# Substitutions in a nanobody against a bacterial cystatin domain-containing protein

Target, a bacterial cystatin domain-containing protein (possibly one domain of it): MSNSTNLVGAFSPYTCKMSAEAEGAFKEAVDGLLGVTYSPVAVSQQVVAGMNYKFFCNTQAATRYPNNGAAIVSVYKPLKGAAHITHIQEV

Starting nanobody (VHH): EVQLVESGGGLVQPGGSLRLSCTTSTSISSLHRVGWYRQAPGKQRELVASITNKGRIIYADSMKGRFTISRDNARNTVFLEMNNLTTEDTAVYYCNALGLSYSGYYKNYWGQGTQVTVSS

Computed backbone of the complex, before any changes:
């Protein structure tokens, strides 16, 4: 969705080459998560007033044998302020 | 299964203040974060403020300096103190938490919302 005061682009194609900005936003957003480790392998991003990220992640539960899960972790990084998770979608 | 119950909404005049409360059914320290979103008529739901289990506070830029989020872990309650309210703050305010579900993945939990109306 876009409007005349906040231009919203399309989400980019996923890339495995994460920028320092994307890595920083991810680490900031997931700080303090317990019980599940999300390991991003690719990112898609959308320019808003700030940045929306979708991180395609491998998942591991801390108390289970390390077998495969996947999730898309959606993160919003505002122009000013901390990145935070907006949604997690199990794949 | 995490349940969230909001209270403290109501009608207030411009320049006034309100304090919203959100009580969680589980320990706040076991949730990654608890916070507040709001949705005005015809608008998308937007973050207002959030506090993580490590104590990091996140405010939307437009609320910075006017709104204060805090928590009382012993009472499983998160507060939003809203000061210097304007008519643009009129919205349904939703408590939100990001927590681990029984199925082993994180999900967002939402309260039913509390109406805040700023009108002269």

In the starting model, the binder's CDR1 and CDR2 met the target's helix and loop at Glu28–Leu33 and its strand at His84–Ile85. CDR3 reached along that strand to Glu90 and across to Leu33–Tyr38. Numbering is sequential along each chain and follows no antibody scheme.

All structures and binding changes were computed, not measured in the lab. Each design was made from, and compared with, the best so far, called the reference.

## H32N and K54M

H32N and K54M were predicted to disfavor binding. In CDR1, His32 had hydrogen-bonded to the backbone of target Ala29 and Asp31, while Lys54 in CDR2 formed a salt bridge with Asp31. Methionine cannot supply that charge, but no reliable pose emerged to show which substitution mattered.

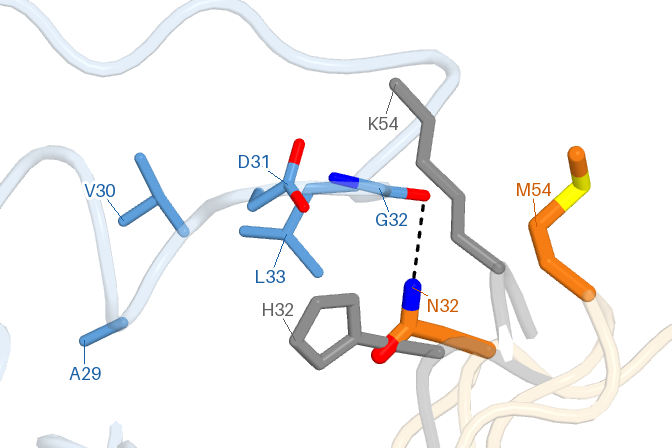
H32N and K54M beside target Ala29–Leu33, with old side chains gray, new ones orange and target residues blue. Throughout, dashed lines are the polar contacts of just the one model drawn; the text counts only contacts that most of the models share.

## R33L and N108Y

R33L and N108Y made a much looser predicted binder, with no dependable pose. Arg33 (CDR1) and Asn108 (CDR3) had hydrogen-bonded to the backbone of target Ile85 and Thr86, respectively. Leucine has no polar group and tyrosine is much bulkier than asparagine, so either could have disrupted this hold on the strand.

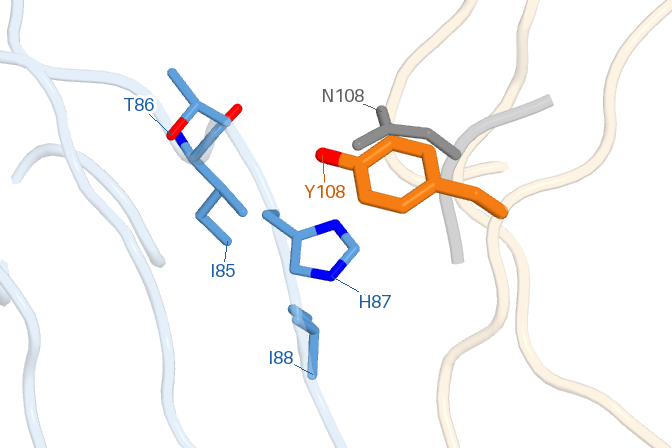
N108Y beside target Ile85–Ile88.

## R33F and K54Q

For R33F and K54Q, the prediction was far worse binding. Phenylalanine could not repeat the hydrogen bond to target Ile85, nor glutamine the salt bridge to Asp31. The pose was uncertain, leaving both explanations open.

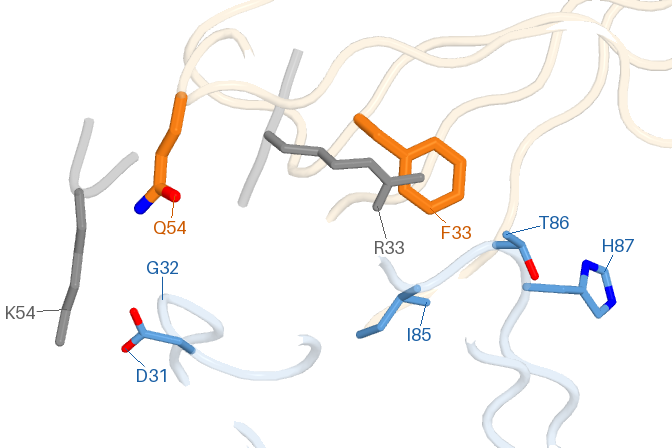
R33F and K54Q near target Asp31, Gly32 and Ile85–His87.

## H32F and R33M

H32F and R33M in CDR1 were predicted to disfavor binding, and the binder could not be placed reliably. Both replaced side chains that had bonded to the target backbone, at Ala29, Asp31 and Ile85, with nonpolar ones.

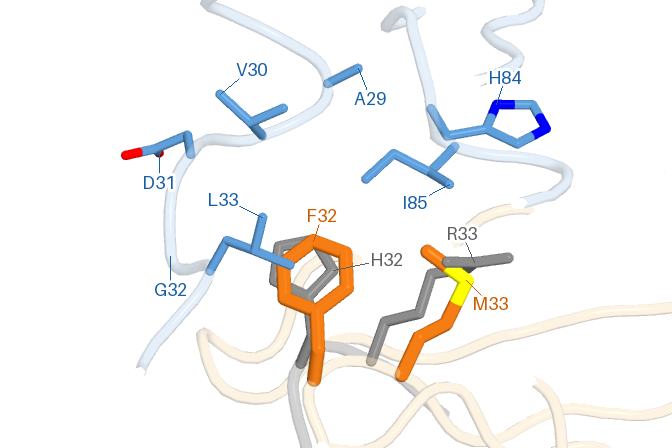
H32F and R33M near target Ala29–Leu33, His84 and Ile85.

## R33G and K54R

R33G and K54R were expected to bind much more loosely than the reference. Arginine kept the charge that had paired with target Asp31, whereas glycine removed the side chain facing Ile85. Position 33 was thus the likelier cause, although no trustworthy pose confirmed it.

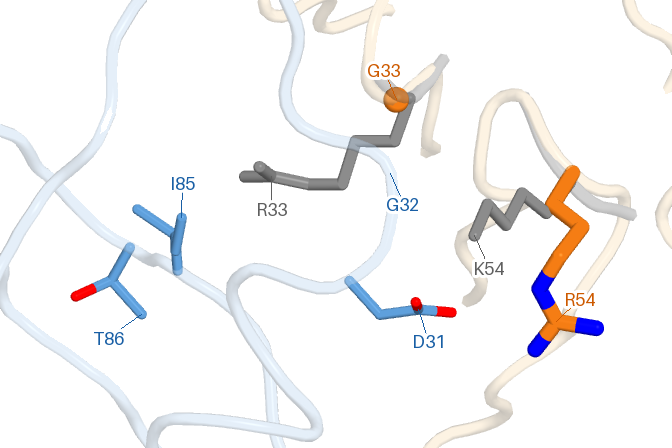
R33G and K54R, laid onto the reference pose, near target Asp31, Gly32, Ile85 and Thr86.

## L100D and Y106I

The computed result for L100D and Y106I, both in CDR3, was far worse binding, without a settled pose. Tyr106 had rested against target Leu33, Leu34, Val36, Tyr38 and Ile88 and bonded to the Leu34 backbone, while Leu100 only grazed Leu34 and Val36. Losing the polar ring or bringing a charge near this hydrophobic patch could each have been costly.

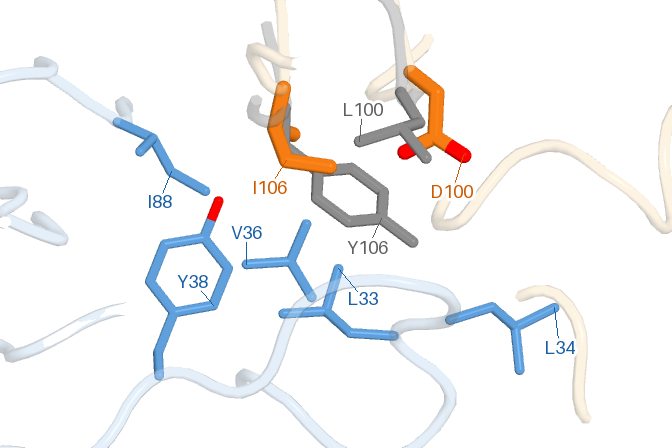
L100D and Y106I, laid onto the reference pose, near target Leu33, Leu34, Val36, Tyr38 and Ile88.

## R56E and Y106F

R56E and Y106F were predicted to disfavor binding strongly. Arg56 in CDR2 had bonded to the backbone of target Glu28, and glutamate there might be repelled by Glu28 and Asp31. Phe106 kept the ring but lacked a hydroxyl to offer the target's Leu34 backbone. No reliable pose was available to test either idea.

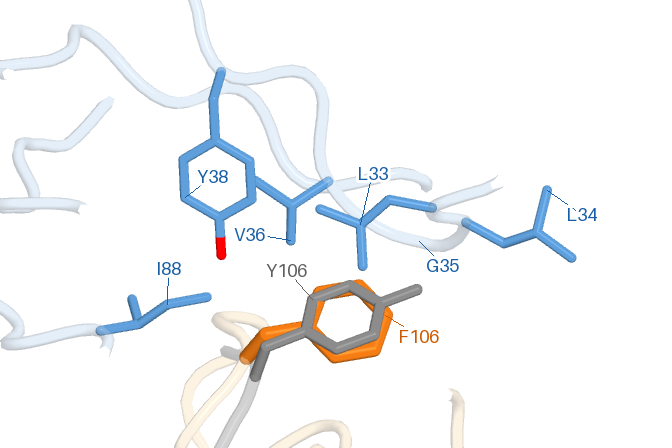
Y106F beside target Leu33–Val36, Tyr38 and Ile88.

## H32F, R33Q and Y106H

H32F, R33Q and Y106H made a tighter predicted binder, which became the reference. Phe32 gave up histidine's hydrogen bonds and lay along target Val30–Leu33, while Gln33 preserved the bond to the Ile85 backbone. His106 kept the Leu34 backbone bond and most of the packing, and added a hydrogen bond to target Tyr38. Elsewhere in the binder, Leu98 reached target Ile88, Asn108 switched from Thr86 to His87, and Arg56 no longer rested on Glu28.

No substitution could be credited alone. Because H32F had fared worse alongside R33M, its earlier setback may have come from the methionine.

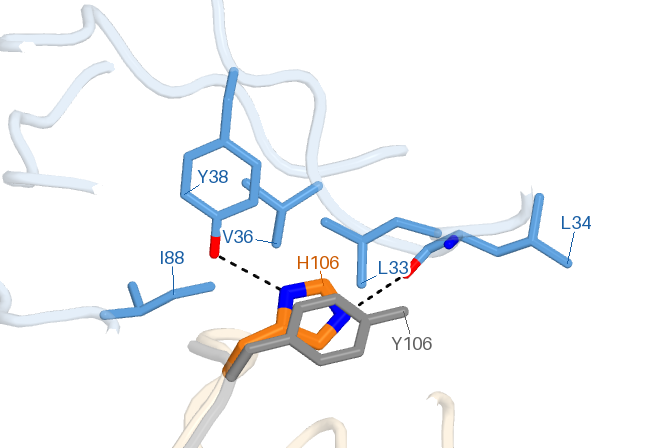
Y106H beside target Leu33, Leu34, Val36, Tyr38 and Ile88.

## F32N and I58L

For F32N and I58L, the prediction was worse binding. Asn32 bonded to the backbone of target Gly32 and still touched Leu33, but lost the ring's contact with Val30 and Asp31. Leu58 in CDR2 added target Pro78 to its His84 contact, and binder Arg56 gained a salt bridge with Asp31. These gains apparently did not offset the smaller surface at position 32.

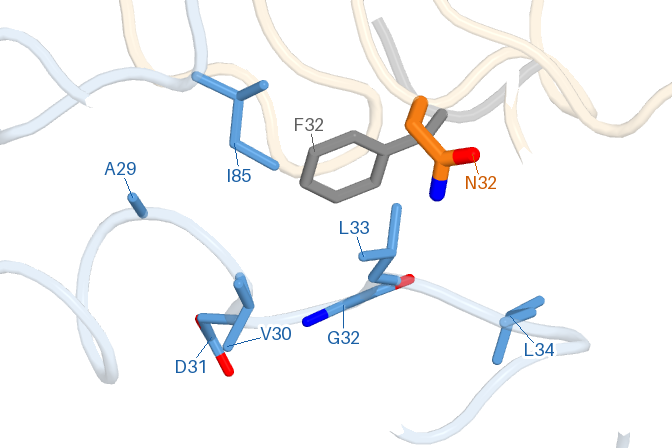
F32N beside target Ala29–Leu34 and Ile85.

## F32K and H106M

F32K and H106M were predicted to disfavor binding strongly, and left the pose uncertain. Both traded a ring for a flexible chain. Lysine may have covered target Val30–Leu33 poorly, and methionine could not reproduce histidine's hydrogen bonds to Leu34 and Tyr38.

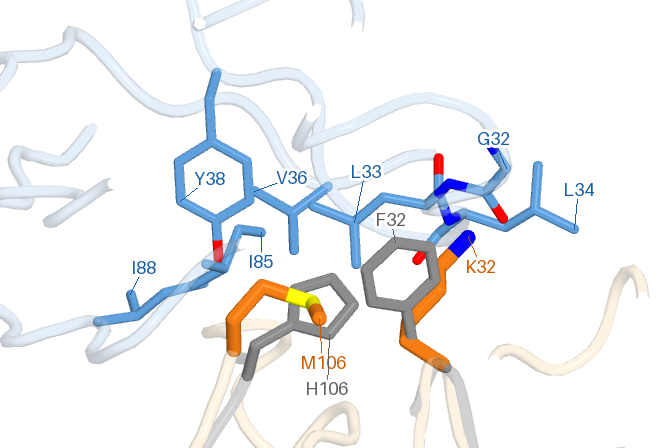
F32K and H106M, laid onto the reference pose, near target Gly32–Leu34, Val36, Tyr38, Ile85 and Ile88.

## G99A and Y105R

G99A and Y105R in CDR3 gave a tighter predicted binder and were carried forward. Position 99 had no steady target contact before or after, and Arg105 lay against target Glu90 as tyrosine had. The contacts therefore did not explain the gain. Arginine may complement that acid, though no salt bridge was seen, and alanine may stiffen the loop.

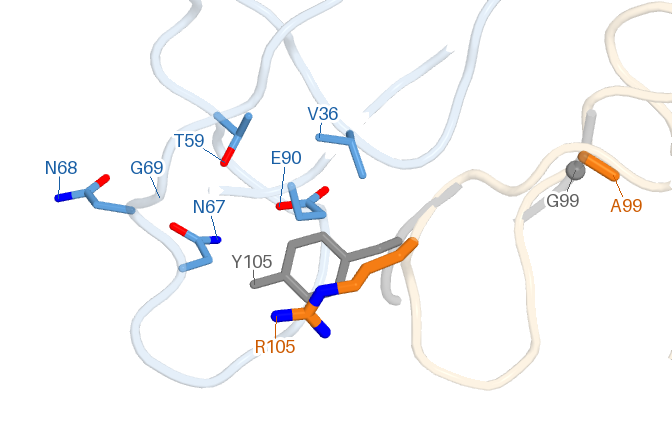
G99A and Y105R with target Val36, Thr59, Asn67–Gly69 and Glu90.

## H106R and N108R

The computed result for H106R and N108R was far worse binding, with no dependable pose. His106 had fitted the patch around target Tyr38, and Asn108 had bonded to His87. Long, charged arginines may have been too large for these positions.

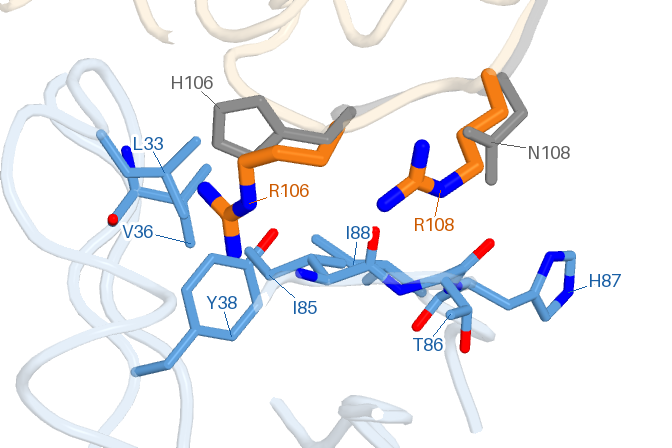
H106R and N108R, laid onto the reference pose, near target Leu33, Val36, Tyr38 and Ile85–Ile88.

## L98F and R105H

L98F and R105H in CDR3 were predicted to disfavor binding strongly. Phenylalanine may have crowded target Ile85 and Ile88, where leucine had fitted, and histidine offered less charge near Glu90. The pose was too uncertain to distinguish these effects.

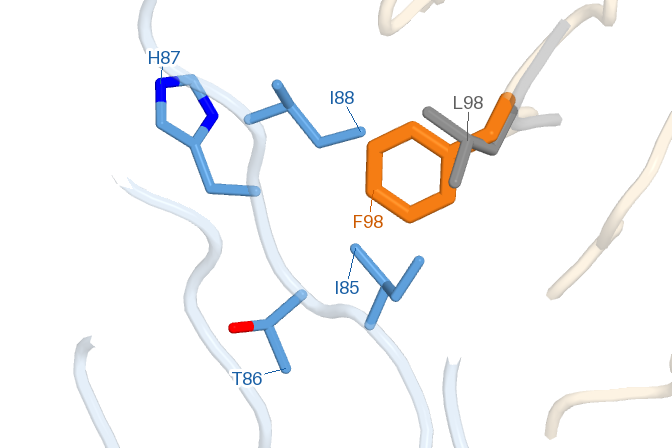
L98F beside target Ile85–Ile88.

## I58A and N108E

I58A and N108E were expected to bind more tightly, and this design became the reference. Ala58 still touched target His84, while Glu108 kept the hydrogen bond to His87 and also lay against it. Binder Thr52 gained contact with His84, and Lys54 and Arg56 with Asp31, although Arg56 lost a bond to the Ala83 backbone. The smaller alanine may have let CDR2 settle closer, or glutamate may have suited His87 better.

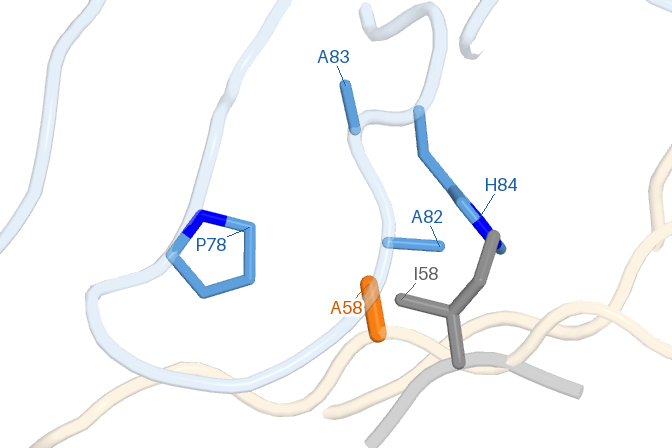
I58A beside target Pro78 and Ala82–His84.

## T52D and K107R

For T52D and K107R, the prediction was better binding, and both were retained. Asp52 in CDR2 touched target His84 as threonine had, and position 107 in CDR3 remained without a steady contact, so any benefit was probably indirect. Binder Leu100 gained packing and a main-chain hydrogen bond with target Leu34, and Gln33 gained packing against Ile85. Binder Asn53 lost its bond to target Gly32, and Lys54 its packing against Asp31 and Gly32.

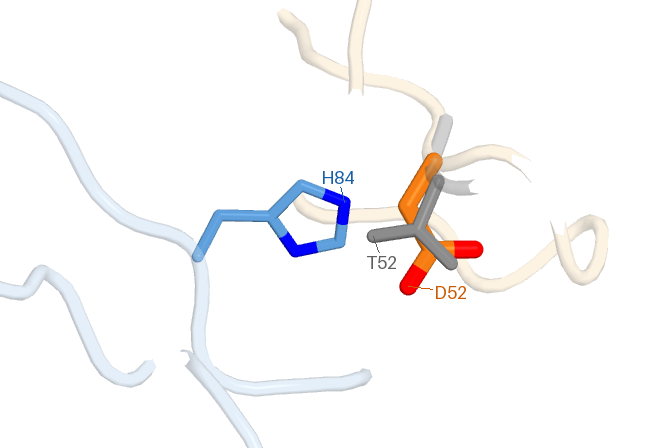
T52D beside target His84.

## R56V and S101A

R56V and S101A were predicted to disfavor binding strongly. Val56 kept a main-chain bond to target His84 but lost arginine's salt bridge and hydrogen bond with Asp31 and its contact with Ala82. Ser101 in CDR3 had only brushed target Leu34, and alanine made no steady contact, so R56V was the likelier cause. Binder Lys54 and Asp61 formed new hydrogen bonds, but Gln33, Ile57 and Ala58 lost contacts.

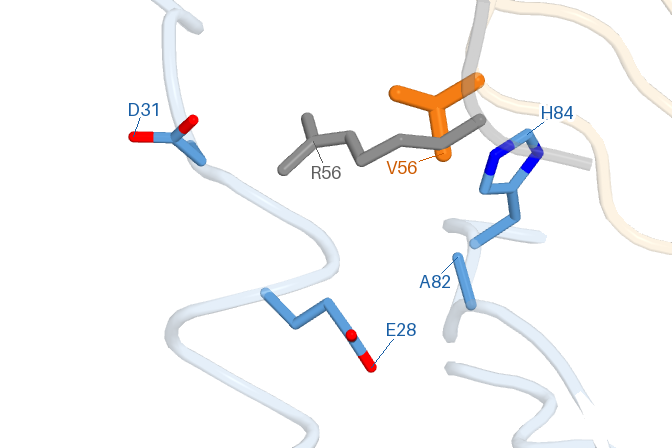
R56V near target Glu28, Asp31, Ala82 and His84.

## S50E and S101E

S50E and S101E made a much looser predicted binder, without a reliable pose. Ser50 in CDR2 had sat against target His84 and bonded to it through the main chain, so glutamate may have been too large. Glu101 would also have placed a charge near the target's hydrophobic Leu34.

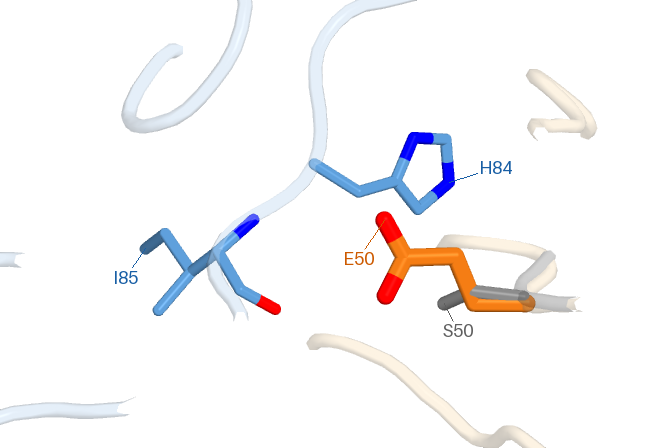
S50E, laid onto the reference pose, beside target His84 and Ile85.

## The resulting design

The best design carried H32F, R33Q, T52D, I58A, G99A, Y105R, Y106H, K107R and N108E. Its predicted binding was far better than that of the starting nanobody, and its interface was modelled with confidence.

Final sequence: EVQLVESGGGLVQPGGSLRLSCTTSTSISSLFQVGWYRQAPGKQRELVASIDNKGRIAYADSMKGRFTISRDNARNTVFLEMNNLTTEDTAVYYCNALALSYSGRHREYWGQGTQVTVSS

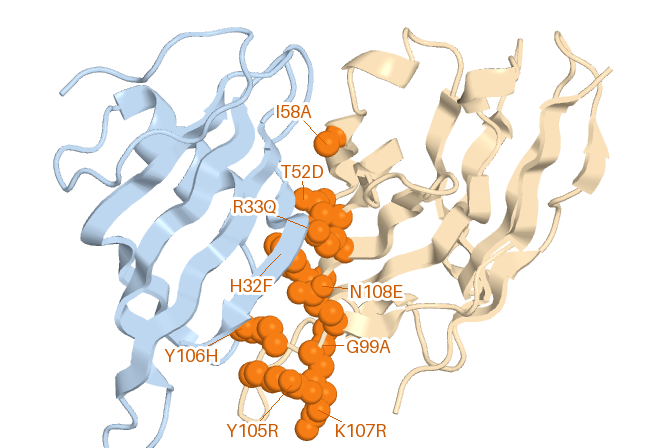
The whole final complex, with the target pale blue, the binder pale orange and side chains that differ from the start as orange spheres.

## What the predictions favor

Because substitutions were always made together, these preferences are inferences. On the target's Val30–Leu33 segment, the predictions favored a ring at binder position 32, with Lys54 and Arg56 pairing with Asp31. Along the target's His84–Glu90 strand, they favored small residues at binder positions 50 and 58, a hydrogen-bond donor such as glutamine at 33, leucine at 98, glutamate at 108 and arginine at 105. The hydrophobic patch around target Val36 and Tyr38 suited a ring that can also hydrogen-bond, such as histidine, at 106. Main-chain bonds from binder Ile57 to target Ala82, and from Leu100 and Tyr102 to Leu34, supported these contacts.

The predictions argued against nonpolar residues or glycine at binder positions 33 and 106, and against losing the positive charges near target Asp31. They also disfavored designs with added bulk at 50 or 98, tyrosine or arginine at 108, or acids near target Leu34.